Reshaping a minibinder against a helix-turn-helix protein

An arginine in a loop stands out at the edge of this binding site, offering a positive charge and a long side chain to lean on. The rest is mostly helical, with alanines and other nonpolar residues bordered by charged ones. The target is a helix-turn-helix domain-containing protein from Chitinophagaceae, and the binder has 80 residues. All structures here are computed, and the effects on binding are estimated from them rather than measured.

Target sequence: MIQERLVIRAAAIAIRDAIIAHPLSKKTPSSFATELRVDRNKVLPAFKELTGTTIRRFQLERLMEAASRMLLDGMSVKEVAIECGYKDYQNNFTRGFRKVFRMGPEEWLRLQLVAKEKTKPNRDD

Starting binder: SEEARAAFDEASRFYQLFKSLASLAGDEETRREYESARREFEEIKRRRGDSSPEMIRRREEFAEKLLPLIEKAANKLEAR

Folding the sequences together gives this model.
């Protein structure tokens, strides 16, 4: 009982940090539990308690955060989508990006550039 | 034997979890602990077919030794 709870918690932490360390990995949510030989029905709720979301959503968030950094580094949307493992940047990548950032990657990048211009010095008084 | 298999399965499961955590933690203390665990598990695996009471006890003791190491590694990762 106590040993099982420790093992499940440790497994959830290992999954969280594996995703953080390798955001471009294409492992399925179920493969994490299988590789660690833990009960899926216990580790998935533990993961949600730990992170506040599902493995699938957590993966998408970390992936799109990595994508946003590549855009800011000057990569095109098409190049970023390929780097993130998408074959179709117009549909699948853009849909995933919207789920995380609530807008498309082109619009998002434009807003970042506008925000950058607004932080230029302005006159006080 | 059912008991020998159960002890091996538990040792193997805890070993795999610790291996994953140690890979992610990456610090020297955890790496040293992992290398020691790896060597012991290789011997346990080599003697997988041994159903003696001594081997069953060795597998159980190995799993018990891993639990605090698993907890420590997990705590290190959680604190980051």

The binder's first helix lies along target V7, A10, A11 and A14 and reaches the loop arginine, R37. Its third helix meets target Q3, L6, R9 and I13. Each round is compared with the current lead, initially this design.

Swapping in R13A/N75D is predicted to leave a much weaker binder, with no reliable placement on the target. In the lead, binder R13 rests against target R37, and N75 hydrogen-bonds to target R9. Alanine shortens one contact and aspartate adds charge at the other, but their effects cannot be separated.

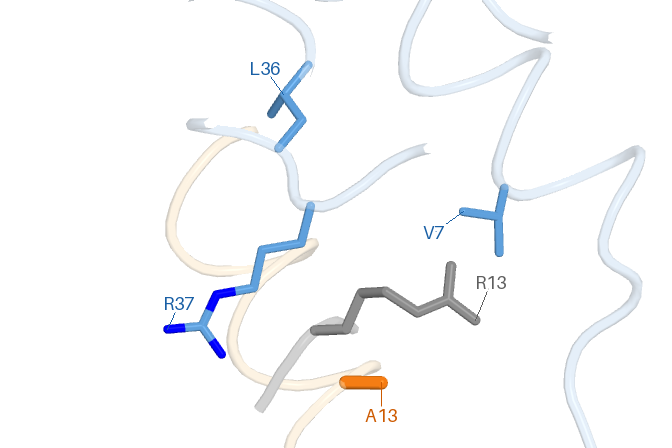
R13A near target V7, L36 and R37, with the old side chain gray, the new one orange and target residues blue. In every panel, a dashed line is a polar contact in that particular model; the text follows the consensus of the predictions, so the two can differ.

There is reason to expect that L67F/E71K makes binding much weaker. Binder L67 and E71, a turn apart on the third helix, originally touch target Q3 and L6. The variant has no dependable pose, so crowding by the ring and harm from the reversed charge remain guesses.

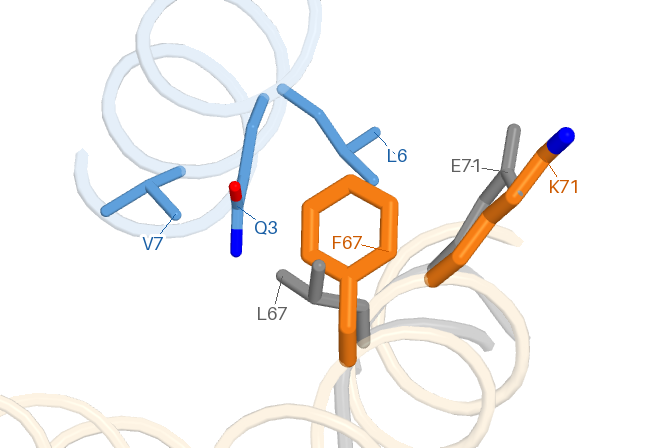
L67F/E71K beside target Q3, L6 and V7.

The predicted effect of L17I/E78Y on binding is strongly negative. Binder L17 covers target V7, A10 and A11, whereas isoleucine keeps V7 and trades the alanines for L36. Tyrosine at 78 retains target I13 and reaches L50, but loses the glutamate's salt bridge to R9. The new nonpolar contacts apparently do not repay these losses.

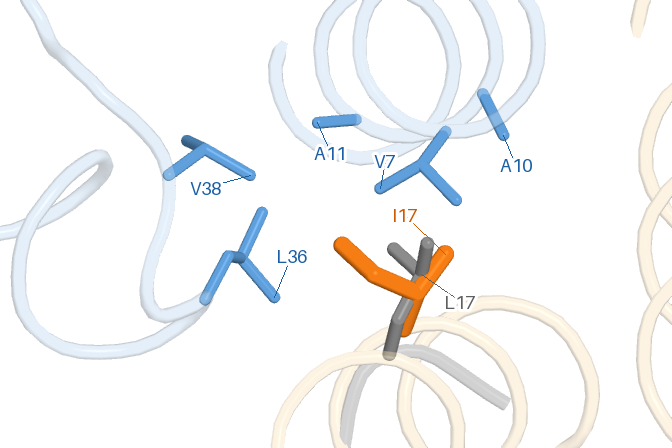
L17I among target V7, A10, A11, L36 and V38.

Introducing L67F/E71Y is expected to leave a far weaker binder. Rings replace both side chains facing target Q3 and L6, and no trustworthy arrangement emerges. Position 71 gains no positive charge this time, so charge reversal cannot explain both results at this pair.

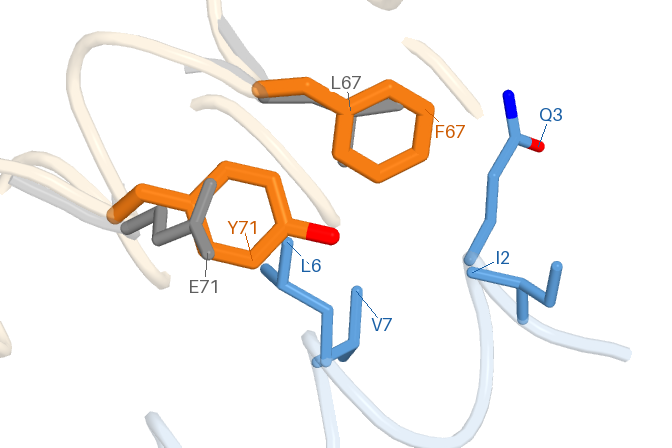
L67F/E71Y laid onto the earlier design's pose, near target Q3, L6 and V7.

The models suggest that L67I/E71Q makes binding much weaker. These gentler substitutions move a branch in the side chain facing target Q3 and neutralize the one facing L6, yet the pose is again uncertain. This patch may need a particular fit, beyond simply avoiding bulk.

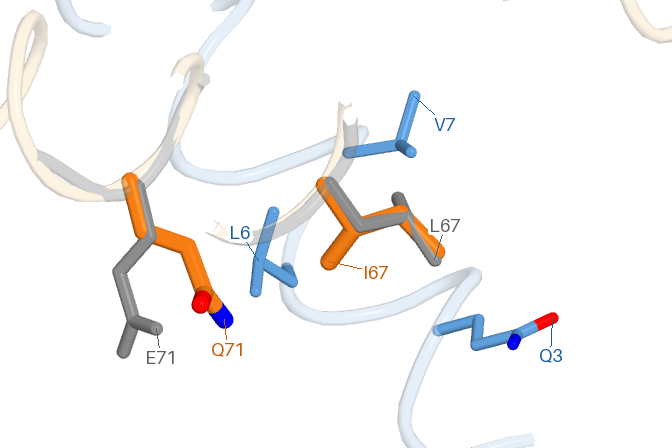
L67I/E71Q laid onto the earlier design's pose, beside target Q3, L6 and V7.

The computed effect of L17M/E78Q is strongly negative, and the binder cannot be placed with confidence. Methionine puts a flexible chain where leucine covers target V7, A10 and A11, while glutamine lacks the charge to pair with target R9. As with L17I/E78Y, either position could be responsible.

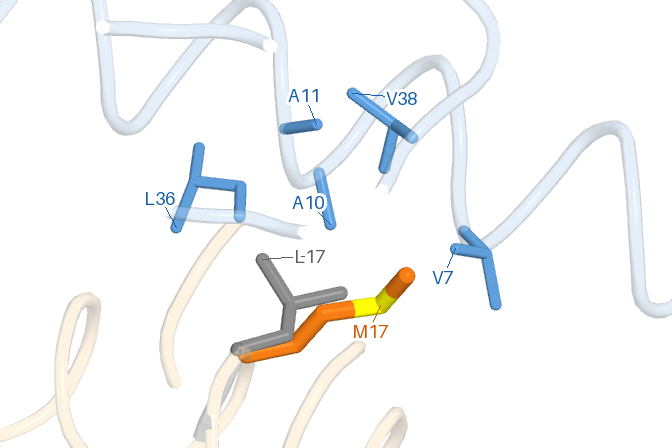
L17M laid onto the earlier design's pose, near target V7, A10 and A11.

Swapping in L24F/R59F is predicted to give a stronger binder, which becomes the current lead. At the end of the first helix, phenylalanine keeps the leucine's contacts with target D17 and A18 but gives up A14. Binder E78 also reaches target L50, while I70 leaves target L6. A broad ring may suit the low surface around A18. Position 59 has no lasting target contact before or after, though its contribution is not isolated.

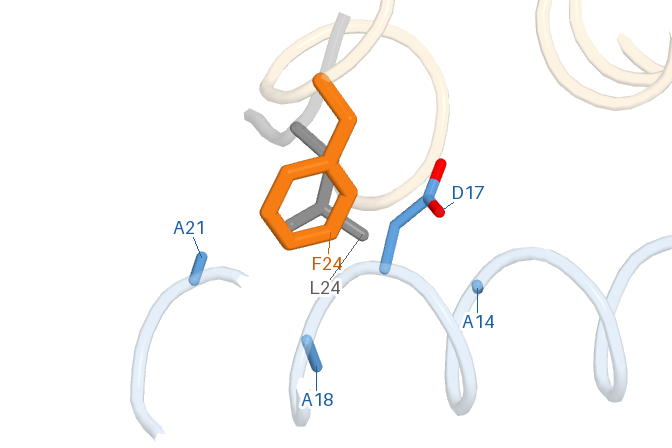
L24F beside target A14, D17, A18 and A21.

There is reason to expect that R13S/F14L makes binding neither stronger nor weaker, and the lead stays. Serine still touches target R37. Leucine keeps the phenylalanine's contact with target V7 while losing Q3. Smaller side chains seem tolerable here together, perhaps because R37 and V7 remain covered.

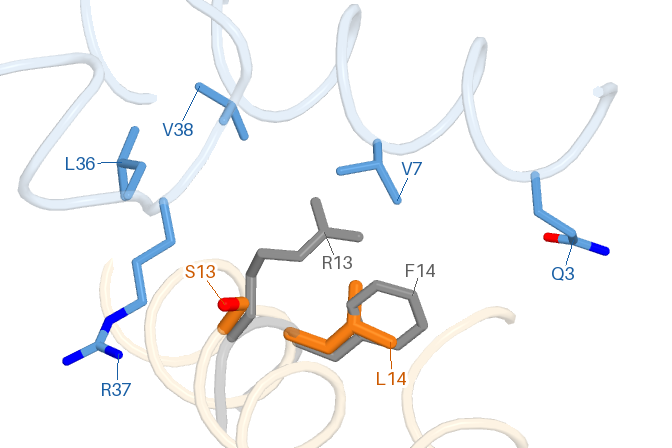
R13S/F14L near target Q3, V7 and R37.

The modelled effect of F14Q/E78Q is strongly negative, with no convincing pose. A polar amide replaces the binder ring against target Q3 and V7, and position 78 loses the charge that pairs with target R9. Every variant lacking E78 has fared badly, although each carries another substitution.

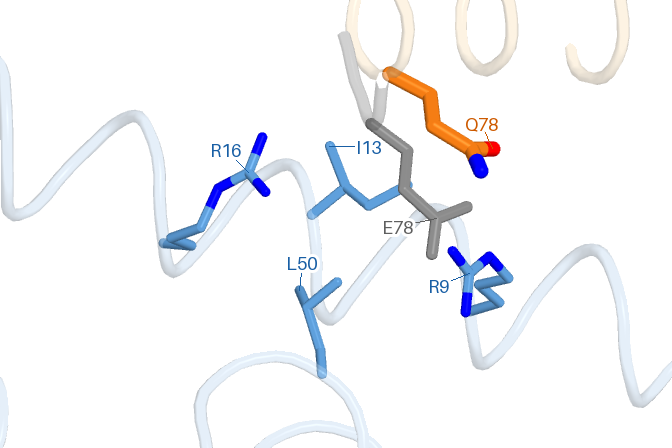
E78Q near target R9, I13, R16 and L50.

Introducing R13I/F24A is expected to leave a weaker binder. Isoleucine still rests on target R37, but alanine at 24 keeps only target D17 and uncovers A18. Binder D9 gains a salt bridge to R37, while E10 loses a hydrogen bond to target Q3. The result fits a need for bulk at 24, without clearing R13I.

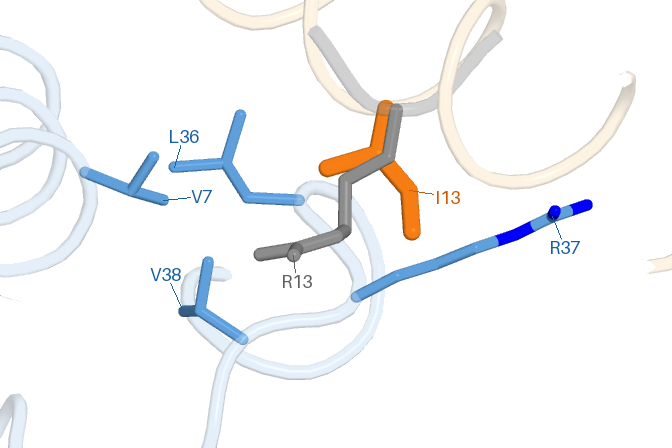
R13I beside target V7, L36, R37 and V38.

The predictions indicate that S20M/L77K makes binding weaker. Binder S20 only grazes target A14, whereas methionine reaches A14, I15, F32 and L36. Lysine preserves the leucine's contact with target I13 and its backbone hydrogen bond to R16, adding a salt bridge to D17. However, binder F24 leaves target D17 and A18 for H22, a shift that may cost more than the additions provide.

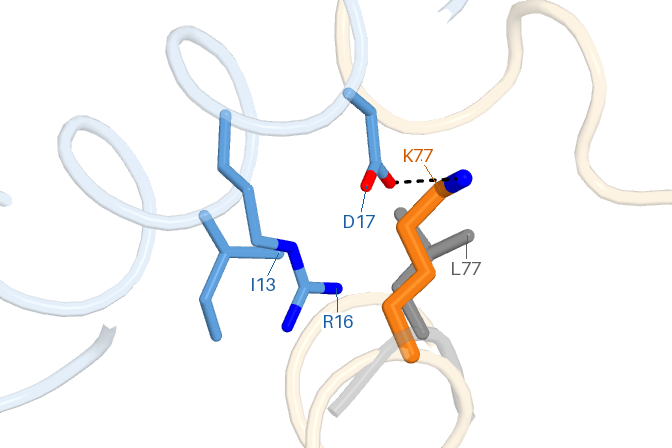
L77K beside target I13, R16 and D17.

The predicted effect of S12D/S20M is positive, and this variant becomes the current lead. Binder S12 by now only brushes target R37, and aspartate forms a salt bridge with it. Methionine settles against target A14, plausibly filling space above that small side chain, and F24 keeps its contacts. Binder E10 loses its hydrogen bond to target Q3. The gain belongs to the pair, but it suggests that S20M alone does not explain the previous round.

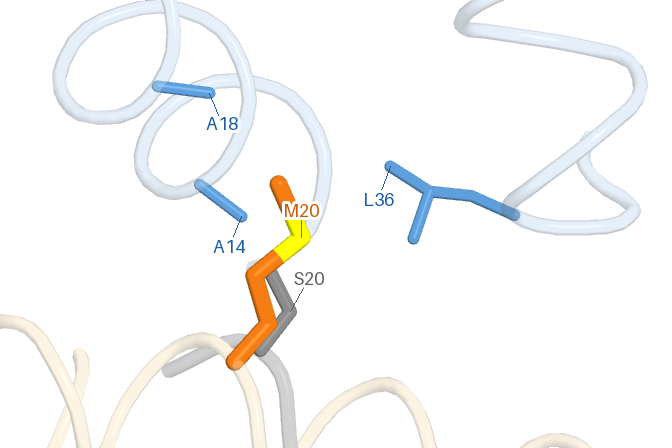
S20M near target A14, A18 and L36.

Swapping in L67S/L77M is predicted to leave a weaker binder. Serine scarcely reaches target Q3 and L6, where leucine sat against Q3. Methionine keeps the contacts with target I13 and R16 and adds D17, with which binder R80 also forms a salt bridge. Thinner packing at 67 is a plausible cause, though both replacements of L77 also appear in weaker designs.

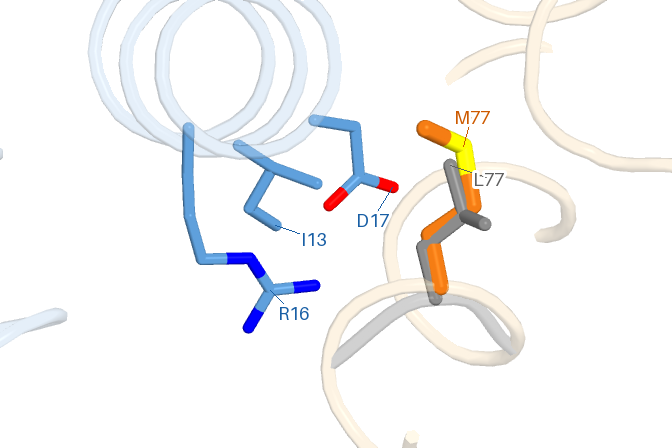
L77M beside target I13, R16 and D17.

There is reason to expect that R13A/R31E makes binding weaker. In this lead, binder R13 both lies against target R37 and hydrogen-bonds to its backbone, and alanine keeps only the packing. Binder E78 also loses target L50, while M20 gains L36. Position 31, on the second helix, has no stable target contact in either form, so the lost hydrogen bond is a reasonable suspect.

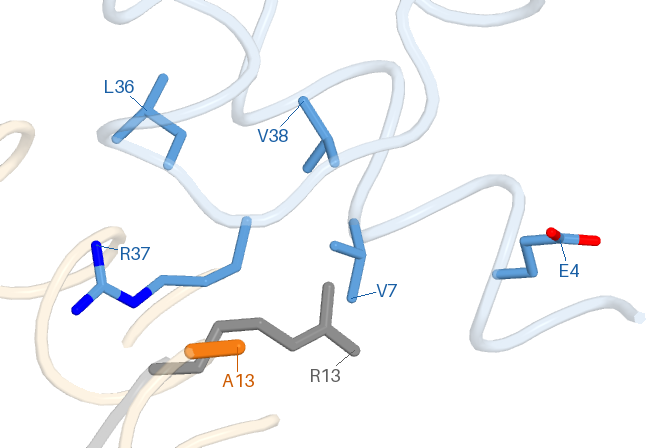
R13A near target V7, L36, R37 and V38.

The computed effect of R31E/G49R is neutral, and the lead is kept. Neither position 31 nor position 49, in a binder loop, holds a contact with the target before or after. Tolerance of R31E here points toward R13A as the cause of the previous loss.

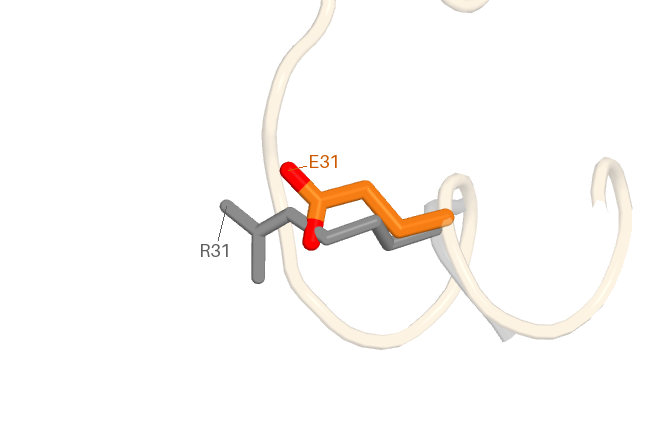
R31E, with no target residue close enough to be drawn.

Introducing R13T/L21Y is expected to leave a far weaker binder, with no reliable pose. Threonine removes the long side chain that bonds to the backbone of target R37. Tyrosine places a large polar ring where binder L21 meets target A14, possibly crowding the helices apart.

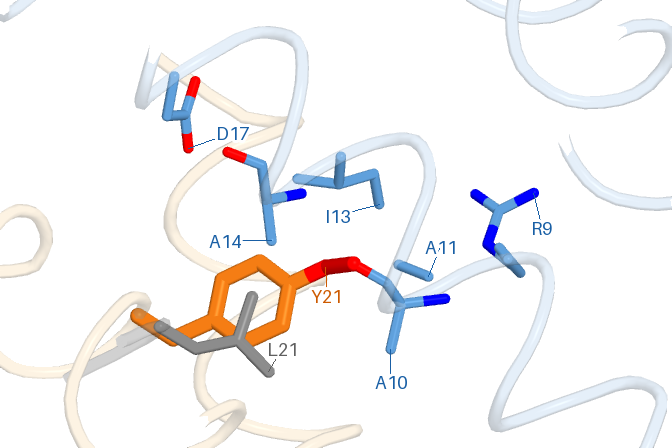
L21Y near target A10, I13, A14 and D17.

The best design overall carries S12D/S20M/L24F/R59F. It is predicted to bind much more strongly than the start, with a confidently modelled interface.

Final binder: SEEARAAFDEADRFYQLFKMLASFAGDEETRREYESARREFEEIKRRRGDSSPEMIRRFEEFAEKLLPLIEKAANKLEAR

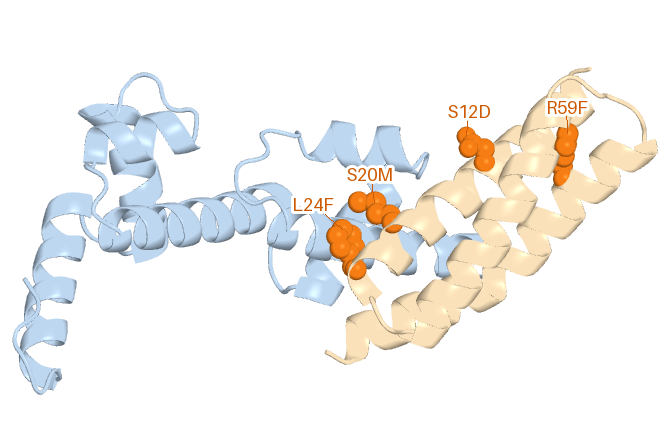
The whole final complex, with the target pale blue, the binder pale orange and side chains that differ from the start as orange spheres.

The predictions favor a nonpolar strip on the binder's first helix: phenylalanine or leucine at 14 against target V7, leucine at 17 against A10, M20 and L21 over A14, and a ring at 24 across D17 and A18. At target R37, they favor aspartate at 12 and arginine at 13, although serine at 13 is tolerated in an earlier lead alongside F14L.

On the third helix, they favor keeping L67 and E71 against target Q3 and L6, A74 against A10, L77 against I13, and N75 and the charged E78 toward R9. Since substitutions come in pairs, most single-position preferences are inferences. The models argue against neutralizing 78, putting polar residues at 14 or 21, shrinking 24, altering 67 and 71 together, or adding contacts at the expense of existing packing.